Scientist: The target is a DUF2171 domain-containing protein from a Chloroflexota bacterium: MTDLRAGWVVLGNDGRRLGSIREVSQNYVLVSTGPFSGDLHVPASAIANIEHELVHLNIATRDAESMGWEQPPRGEDVLESNEPDLHRHV

The starting binder is a nanobody: QVQLVESGGGLVQAGGSLRLSCAASGRTSSIFLMGWFRQAQGKEREFVATIFWSSGFPYYTNSVKGRFTISRDDATNTVYLQMNSLKPEDTAIYYCAALSRSNINDVFAPEYYSYWGQGTQVTVSS

The two are predicted to dock like this:
């Protein structure tokens, strides 16, 4: 997911907005779902397609909130923190 | 700024097929997505299908999935709706719609589409 950026819209495959990217990580994107909702850690495996300023998911928005994405993906958050330096100050 | 012209509507028996076309003209470089809505007599306009212009990524309402296919031709700025296995409940005026902005909440909601065609009648007889 080489071109993802904060602020991009995330759509479920039911055509509805899930939210906007807050933060891009190596194996997930953090998605803000609204001012009164918690963020979701959307795994890279749930991304079906990417276009300019938009991400399409392979699941419906109505289902995304029941996938347990309130927590980061377990196996991708290793201790070394030697993920590529994702210092995205923009 | 963008004009949309539909064609291909008509009368067809149940189980039959039609292909609708929608040609865009004017400031077409600003189009972000194009699609189809339909309105049956006495009902509100409802989403059918849309396609994102740059990626070709499609969305369909559930009742048409597997029967309708939306596609685009970049060279002619035209969107097609191939309608197979038509049913009487598909009878409606079909409207082409386009959105030139990237601020998207719900691609199924007609209020977010900026440009509309005049409509083409599709009638499916039993």

How does it sit on the target?

Colleague: The structures are computed models, and every binding outcome is a prediction drawn from them, not a measurement. Numbering runs sequentially along each chain, with no antibody scheme.

The nanobody uses its CDR2 and CDR3 loops. In CDR2, Phe52 lies against target strand residues Leu11, Glu51, Leu54 and His56, Ser55 hydrogen-bonds to target Glu51, and Phe57 covers target Ala48, Asn49 and His56. Binder Tyr59 spans target Leu11, His56 and the loop from Gly12 to Gly15. In CDR3, Ile104 meets target Leu11 and Leu54, Asn105 and Val107 pair backbones with target Arg17 and Gly15, respectively, and Phe108 rests on target Asp14 and Gly15.

Scientist: What does Y59V do in CDR2?

Colleague: It is predicted to weaken binding. The tyrosine hydrogen-bonds to target His56 and the Gly12 backbone, whereas valine has neither ring nor hydroxyl. The variant has no reliable pose, so lost packing and hydrogen bonding are an inferred explanation.

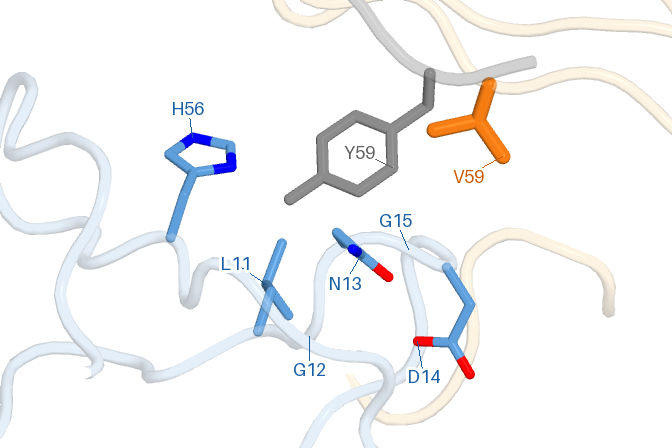
Y59V is shown with the old side chain gray, the new one orange, and target residues including Leu11, Gly12 and His56 blue. Here and below, any dashes link polar atoms that lie close in one sampled model; only those that persist from model to model count as bonds in the text.

Scientist: And D106L, in CDR3?

Colleague: That replacement is computed to be unfavorable. The aspartate only grazes target Gly15 and Arg16, and the variant cannot be placed with confidence. A negative charge may suit the nearby arginine, but these light contacts don't establish that.

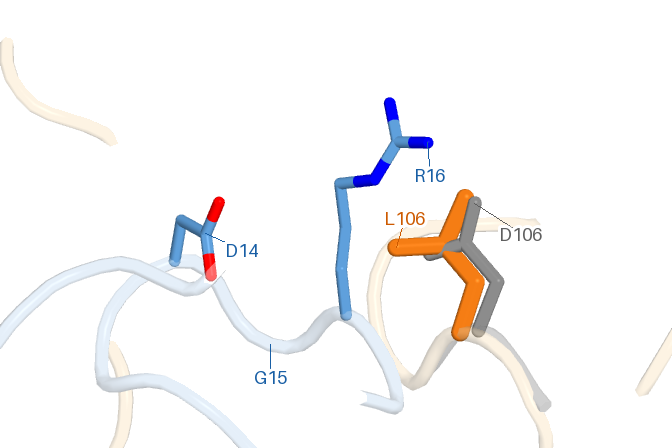
D106L is shown beside target Asp14, Gly15 and Arg16.

Scientist: What about F52S in CDR2 with V107I in CDR3?

Colleague: Together they are predicted to destabilize the complex. Serine removes the ring lying on target Leu11 and Leu54, while isoleucine adds bulk where the binder's backbone meets target Gly15. Either could be responsible, and the resulting pose is uncertain.

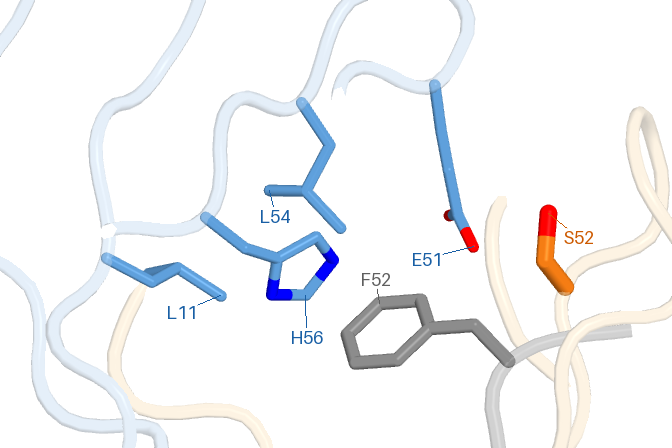
F52S is shown with target Leu11, Glu51, Leu54 and His56.

Scientist: Suppose it is F52L, paired with S102R in CDR3?

Colleague: This pair is predicted to be deleterious. Leucine is hydrophobic but may not cover the target strands as a flat ring does, and arginine is much larger than the serine that brushes target Glu53. No dependable pose emerges, and the two effects can't be separated.

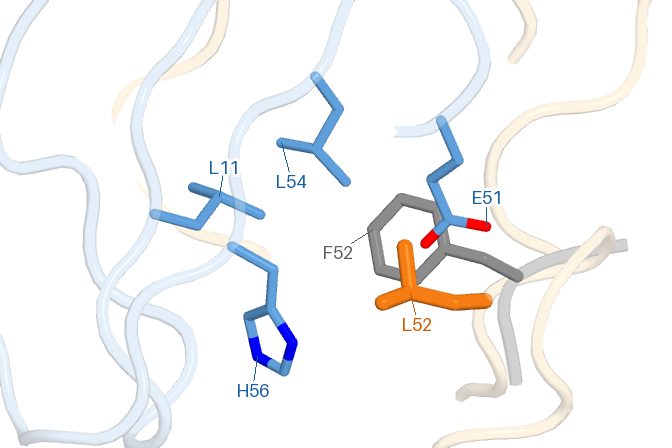
F52L appears among target Leu11, Glu51, Leu54 and His56.

Scientist: How do Y59W and D106H fare?

Colleague: They are predicted to weaken binding. Tryptophan is aromatic, but larger than tyrosine and without its hydroxyl, so it may fit poorly between target Gly12 and His56. Histidine removes the negative charge near target Arg16. Both explanations are tentative, since the variant's placement is unclear.

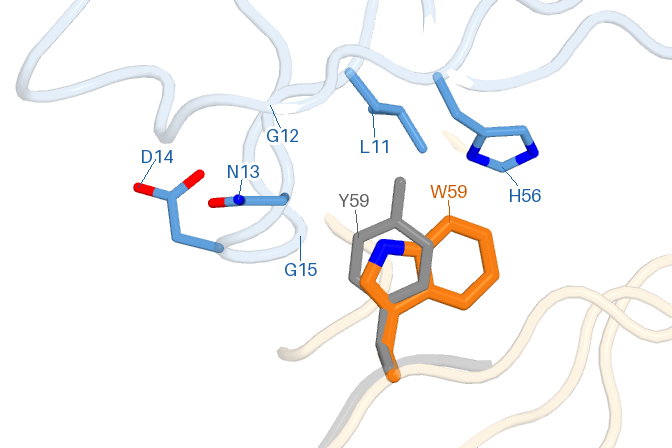
Y59W, overlaid on the earlier design's pose, is shown near target Leu11, Gly12 and His56.

Scientist: What happens with F57M alone, in CDR2?

Colleague: It is computed to be unfavorable, so the starting design remains the current lead. Flexible methionine probably substitutes poorly for a rigid ring across target Ala48, Asn49 and His56, although there is no trustworthy pose to confirm it.

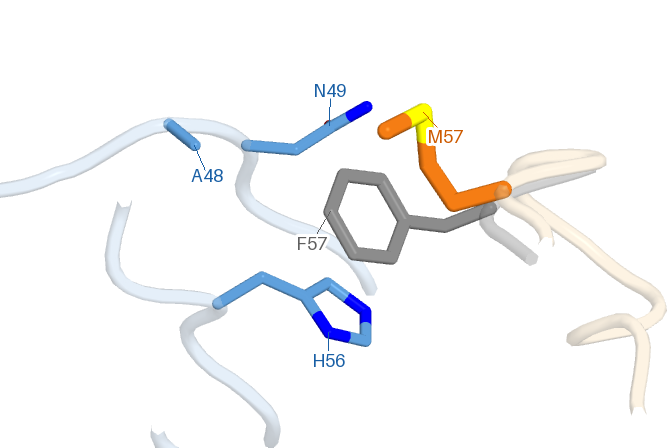
F57M, overlaid on the earlier design's pose, is shown with target Ala48, Asn49 and His56.

Scientist: And S54H in CDR2 with F108N in CDR3?

Colleague: The combination is predicted to be neutral and isn't kept. Binder Ser54 skims target Glu51, while histidine finds no lasting contact. Asparagine trades the phenylalanine's packing for light contact with target Asp14, Gly15 and Arg16, suggesting that this ring is dispensable.

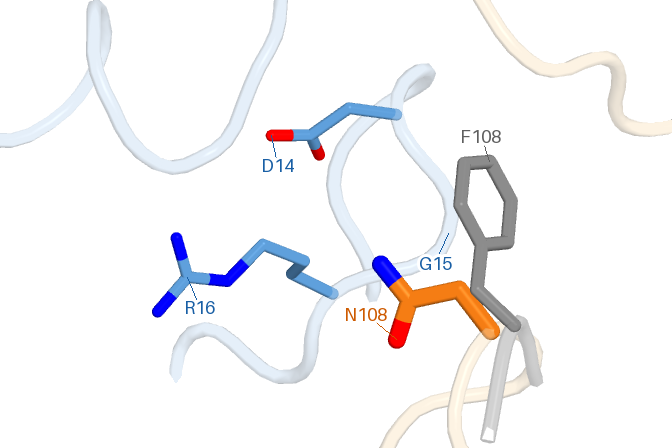
F108N is shown beside target Asp14, Gly15 and Arg16.

Scientist: What if F108N comes with F32L, in CDR1?

Colleague: That variant is predicted to strengthen binding and becomes the current lead. Binder Asn108 now hydrogen-bonds to the backbone of target Asp14, a plausible match of amide to exposed loop. Binder Leu32 loses the phenylalanine's faint contact with target Glu51 and His52.

Elsewhere, binder Ile104 reaches target Val9, and binder Asp106 packs against target Arg16 and bonds to the Arg17 backbone. Binder Phe52 leaves target Glu51, and binder Tyr59 loses its bond to target Gly12. Neither replacement can take sole credit.

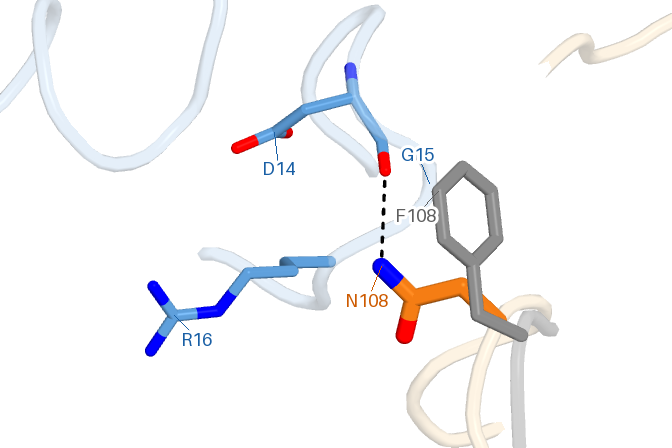
F108N in this variant is shown with target Asp14, Gly15 and Arg16.

Scientist: On that background, what does L33A do in CDR1?

Colleague: It is predicted to stabilize the complex and is carried forward. Neither side chain steadily touches the target, so the smaller one may act by letting neighboring loops settle differently. Target Glu51 regains binder Phe52 and gains a hydrogen bond from the binder's Ser54 backbone. Binder Ser55 shifts its packing from target Glu51 to Asn49, while the new packing against target Val9 and Arg16 disappears.

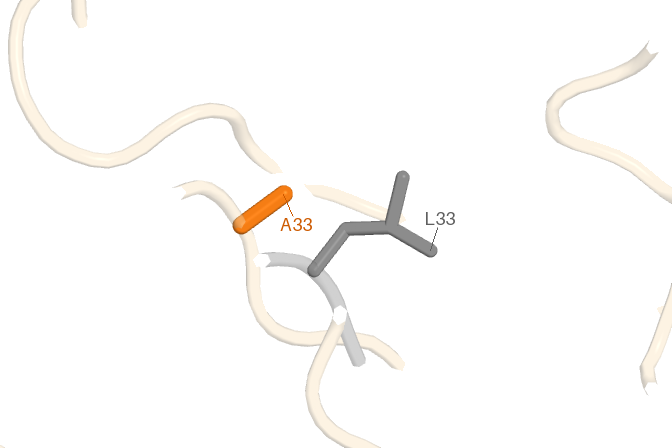
L33A is shown with no target residue close enough to draw.

Scientist: How about F52Y with N105Q, in CDR2 and CDR3?

Colleague: They are predicted to weaken binding greatly. Tyrosine keeps the ring's contacts and adds target Leu11, but the backbone hydrogen bond between binder position 105 and target Arg17 is lost. So are the bonds from binder Ser54 to target Glu51 and binder Ser102 to target Glu53. Those losses may explain the result, though either replacement could cause them.

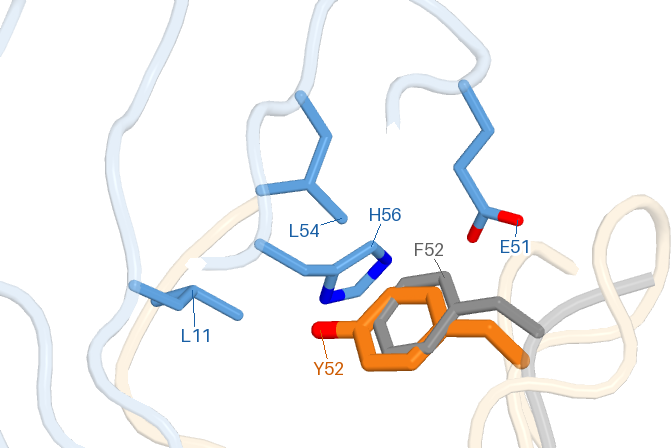
F52Y is shown with target Leu11, Glu51, Leu54 and His56.

Scientist: And N105E by itself?

Colleague: It is predicted to be neutral, leaving the current lead in place. Glutamate preserves the backbone bond to target Arg17 and adds a salt bridge with it, while binder Asn108 picks up its bond to target Asp14 again. The cost of pulling charges out of water may cancel the gain.

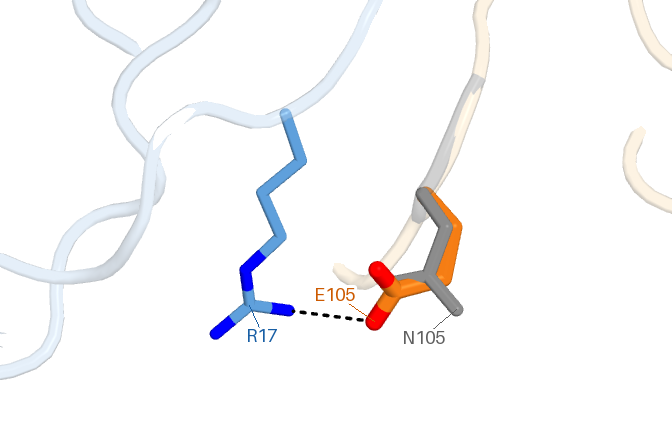
N105E is shown next to target Arg17.

Scientist: What does I104S do in CDR3?

Colleague: This one is predicted to be strongly deleterious. Isoleucine sits against target Leu11, whereas serine touches Val9 instead. Binder Ser102 also loses target Glu53, and binder Ser55 loses target Asn49, although binder Asp106 gains contacts with target Arg16 and Arg17. A small polar residue probably covers this hydrophobic patch too poorly.

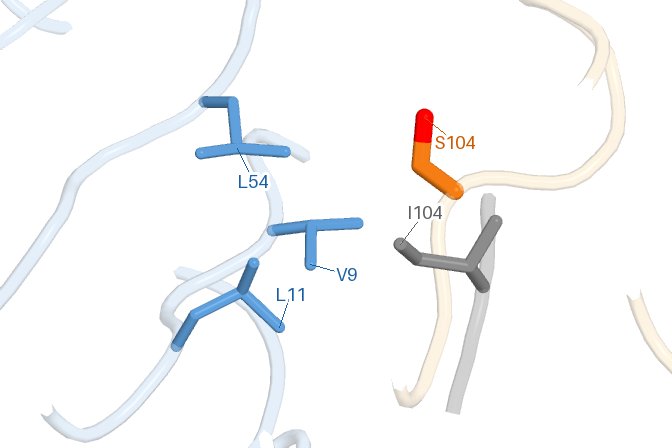
I104S is shown with target Val9, Leu11 and Leu54.

Scientist: Back in CDR2, what about Y59N?

Colleague: It is predicted to destabilize the complex. Asparagine only brushes target Asn13, Asp14 and Gly15, giving up the tyrosine's packing and its hydrogen bond to target His56. Binder Phe57 also slips off target Ala48, and new contacts with target Glu51, His52 and Leu54 don't compensate. Alongside the valine and tryptophan variants, this suggests that tyrosine's particular shape and hydroxyl matter.

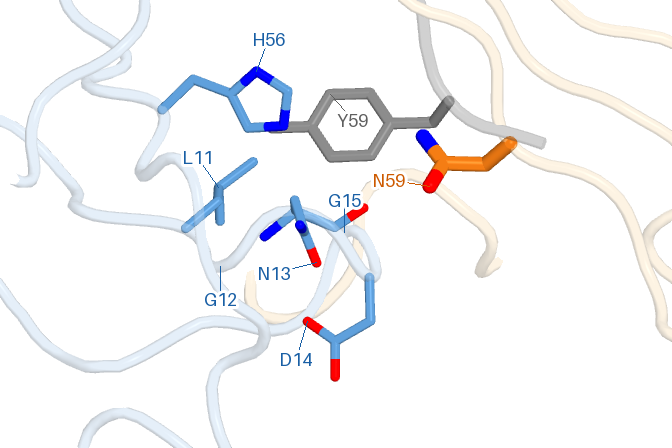
Y59N appears with target Leu11, His56 and the loop from Gly12 to Gly15.

Scientist: And S55R with F57L, in the same loop?

Colleague: The pair is computed to be unfavorable. Arginine stays against target Asn49 but loses the serine's hydrogen bonds to Glu51, forming no salt bridge in return. Leucine retains target His56 but not Ala48. Either loss may outweigh the contacts gained by binder Ser54 and Asp106.

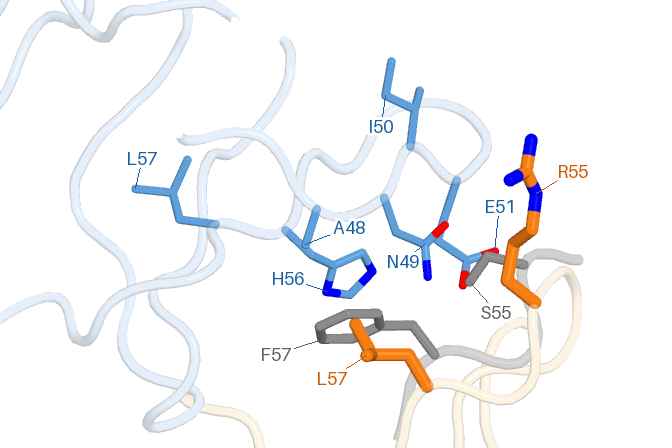
S55R and F57L are shown with target residues including Ala48, Asn49, Glu51 and His56.

Scientist: What comes of W53K in CDR2 and Y112E in CDR3?

Colleague: They are predicted to be beneficial, and both join the current lead. Lysine, like tryptophan, only grazes target Glu51, and binder position 112 has no persistent contact before or after. Binder Ile104 regains target Leu54 and binder Asn108 bonds to the target's Asp14 backbone, while binder Ser102 loses packing against target Glu53. Direct contacts don't explain the gain, which may be indirect.

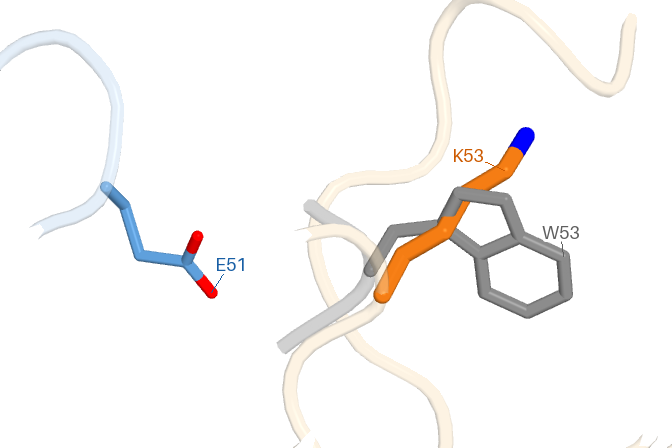
W53K is shown near target Glu51.

Scientist: What if K53W restores the tryptophan, together with N105D?

Colleague: Binding is predicted to be essentially unchanged, so neither is adopted. Tryptophan again skims target Glu51, and aspartate keeps the backbone bond to target Arg17 while adding a salt bridge. As with glutamate, that bridge brings no evident benefit, although here the two replacements could offset each other.

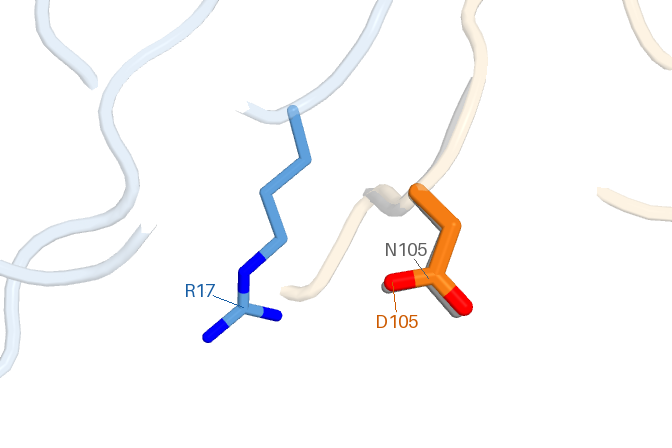
N105D is shown next to target Arg17.

Scientist: And S102L with D106S, both in CDR3?

Colleague: These are predicted to weaken binding. Binder Ser102 hydrogen-bonds to target Glu53 and touches Leu54, whereas leucine merely rests against Glu53, probably a poor match for that charge. Binder Ser106 keeps the aspartate's slight contacts with target Gly15 and Arg16. Binder Ser55 and Ile104 also lose target Asn49 and Leu54, respectively. Either replacement could contribute.

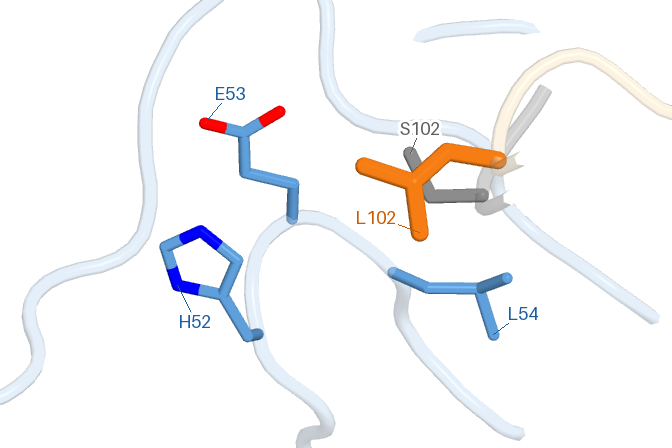
S102L is shown with target His52, Glu53 and Leu54.

Scientist: Which design comes out best overall?

Colleague: The one carrying F32L, L33A, W53K, F108N and Y112E. It is computed to be far more favorable than the start, with a confidently modeled interface: QVQLVESGGGLVQAGGSLRLSCAASGRTSSILAMGWFRQAQGKEREFVATIFKSSGFPYYTNSVKGRFTISRDDATNTVYLQMNSLKPEDTAIYYCAALSRSNINDVNAPEEYSYWGQGTQVTVSS

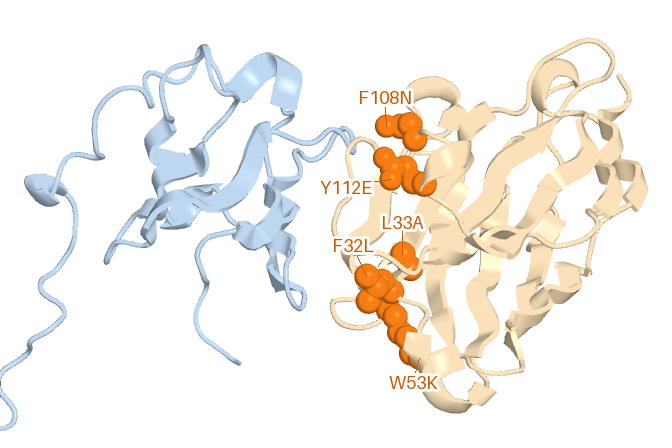
The whole final complex is shown with the target pale blue, the binder pale orange, and side chains that differ from the start as orange spheres.

Scientist: So what does this target want from a binder?

Colleague: The predictions favor hydrophobic cover over the target strands around Leu11, Leu54 and His56, edged with hydrogen bonds. On the binder, single replacements support isoleucine at 104, tyrosine at 59 and phenylalanine at 57. Paired replacements suggest, less firmly, keeping phenylalanine at 52 and small hydrogen-bonding serines at 55 and 102, facing target Glu51 and Glu53.

Along the target loop, the models favor backbone pairing of binder positions 105 and 107 with target Arg17 and Gly15, supported by hydrogen bonds from binder Asn103 and Asn108 to target Arg17 and Asp14. They also prefer aspartate at binder position 106 and, away from the interface, alanine over leucine at 33.

They argue against shrinking the central hydrophobic side chains, putting bulky residues in place of those serines, or disturbing the backbone pairing. An added salt bridge to target Arg17 is tolerated, but brings no predicted gain.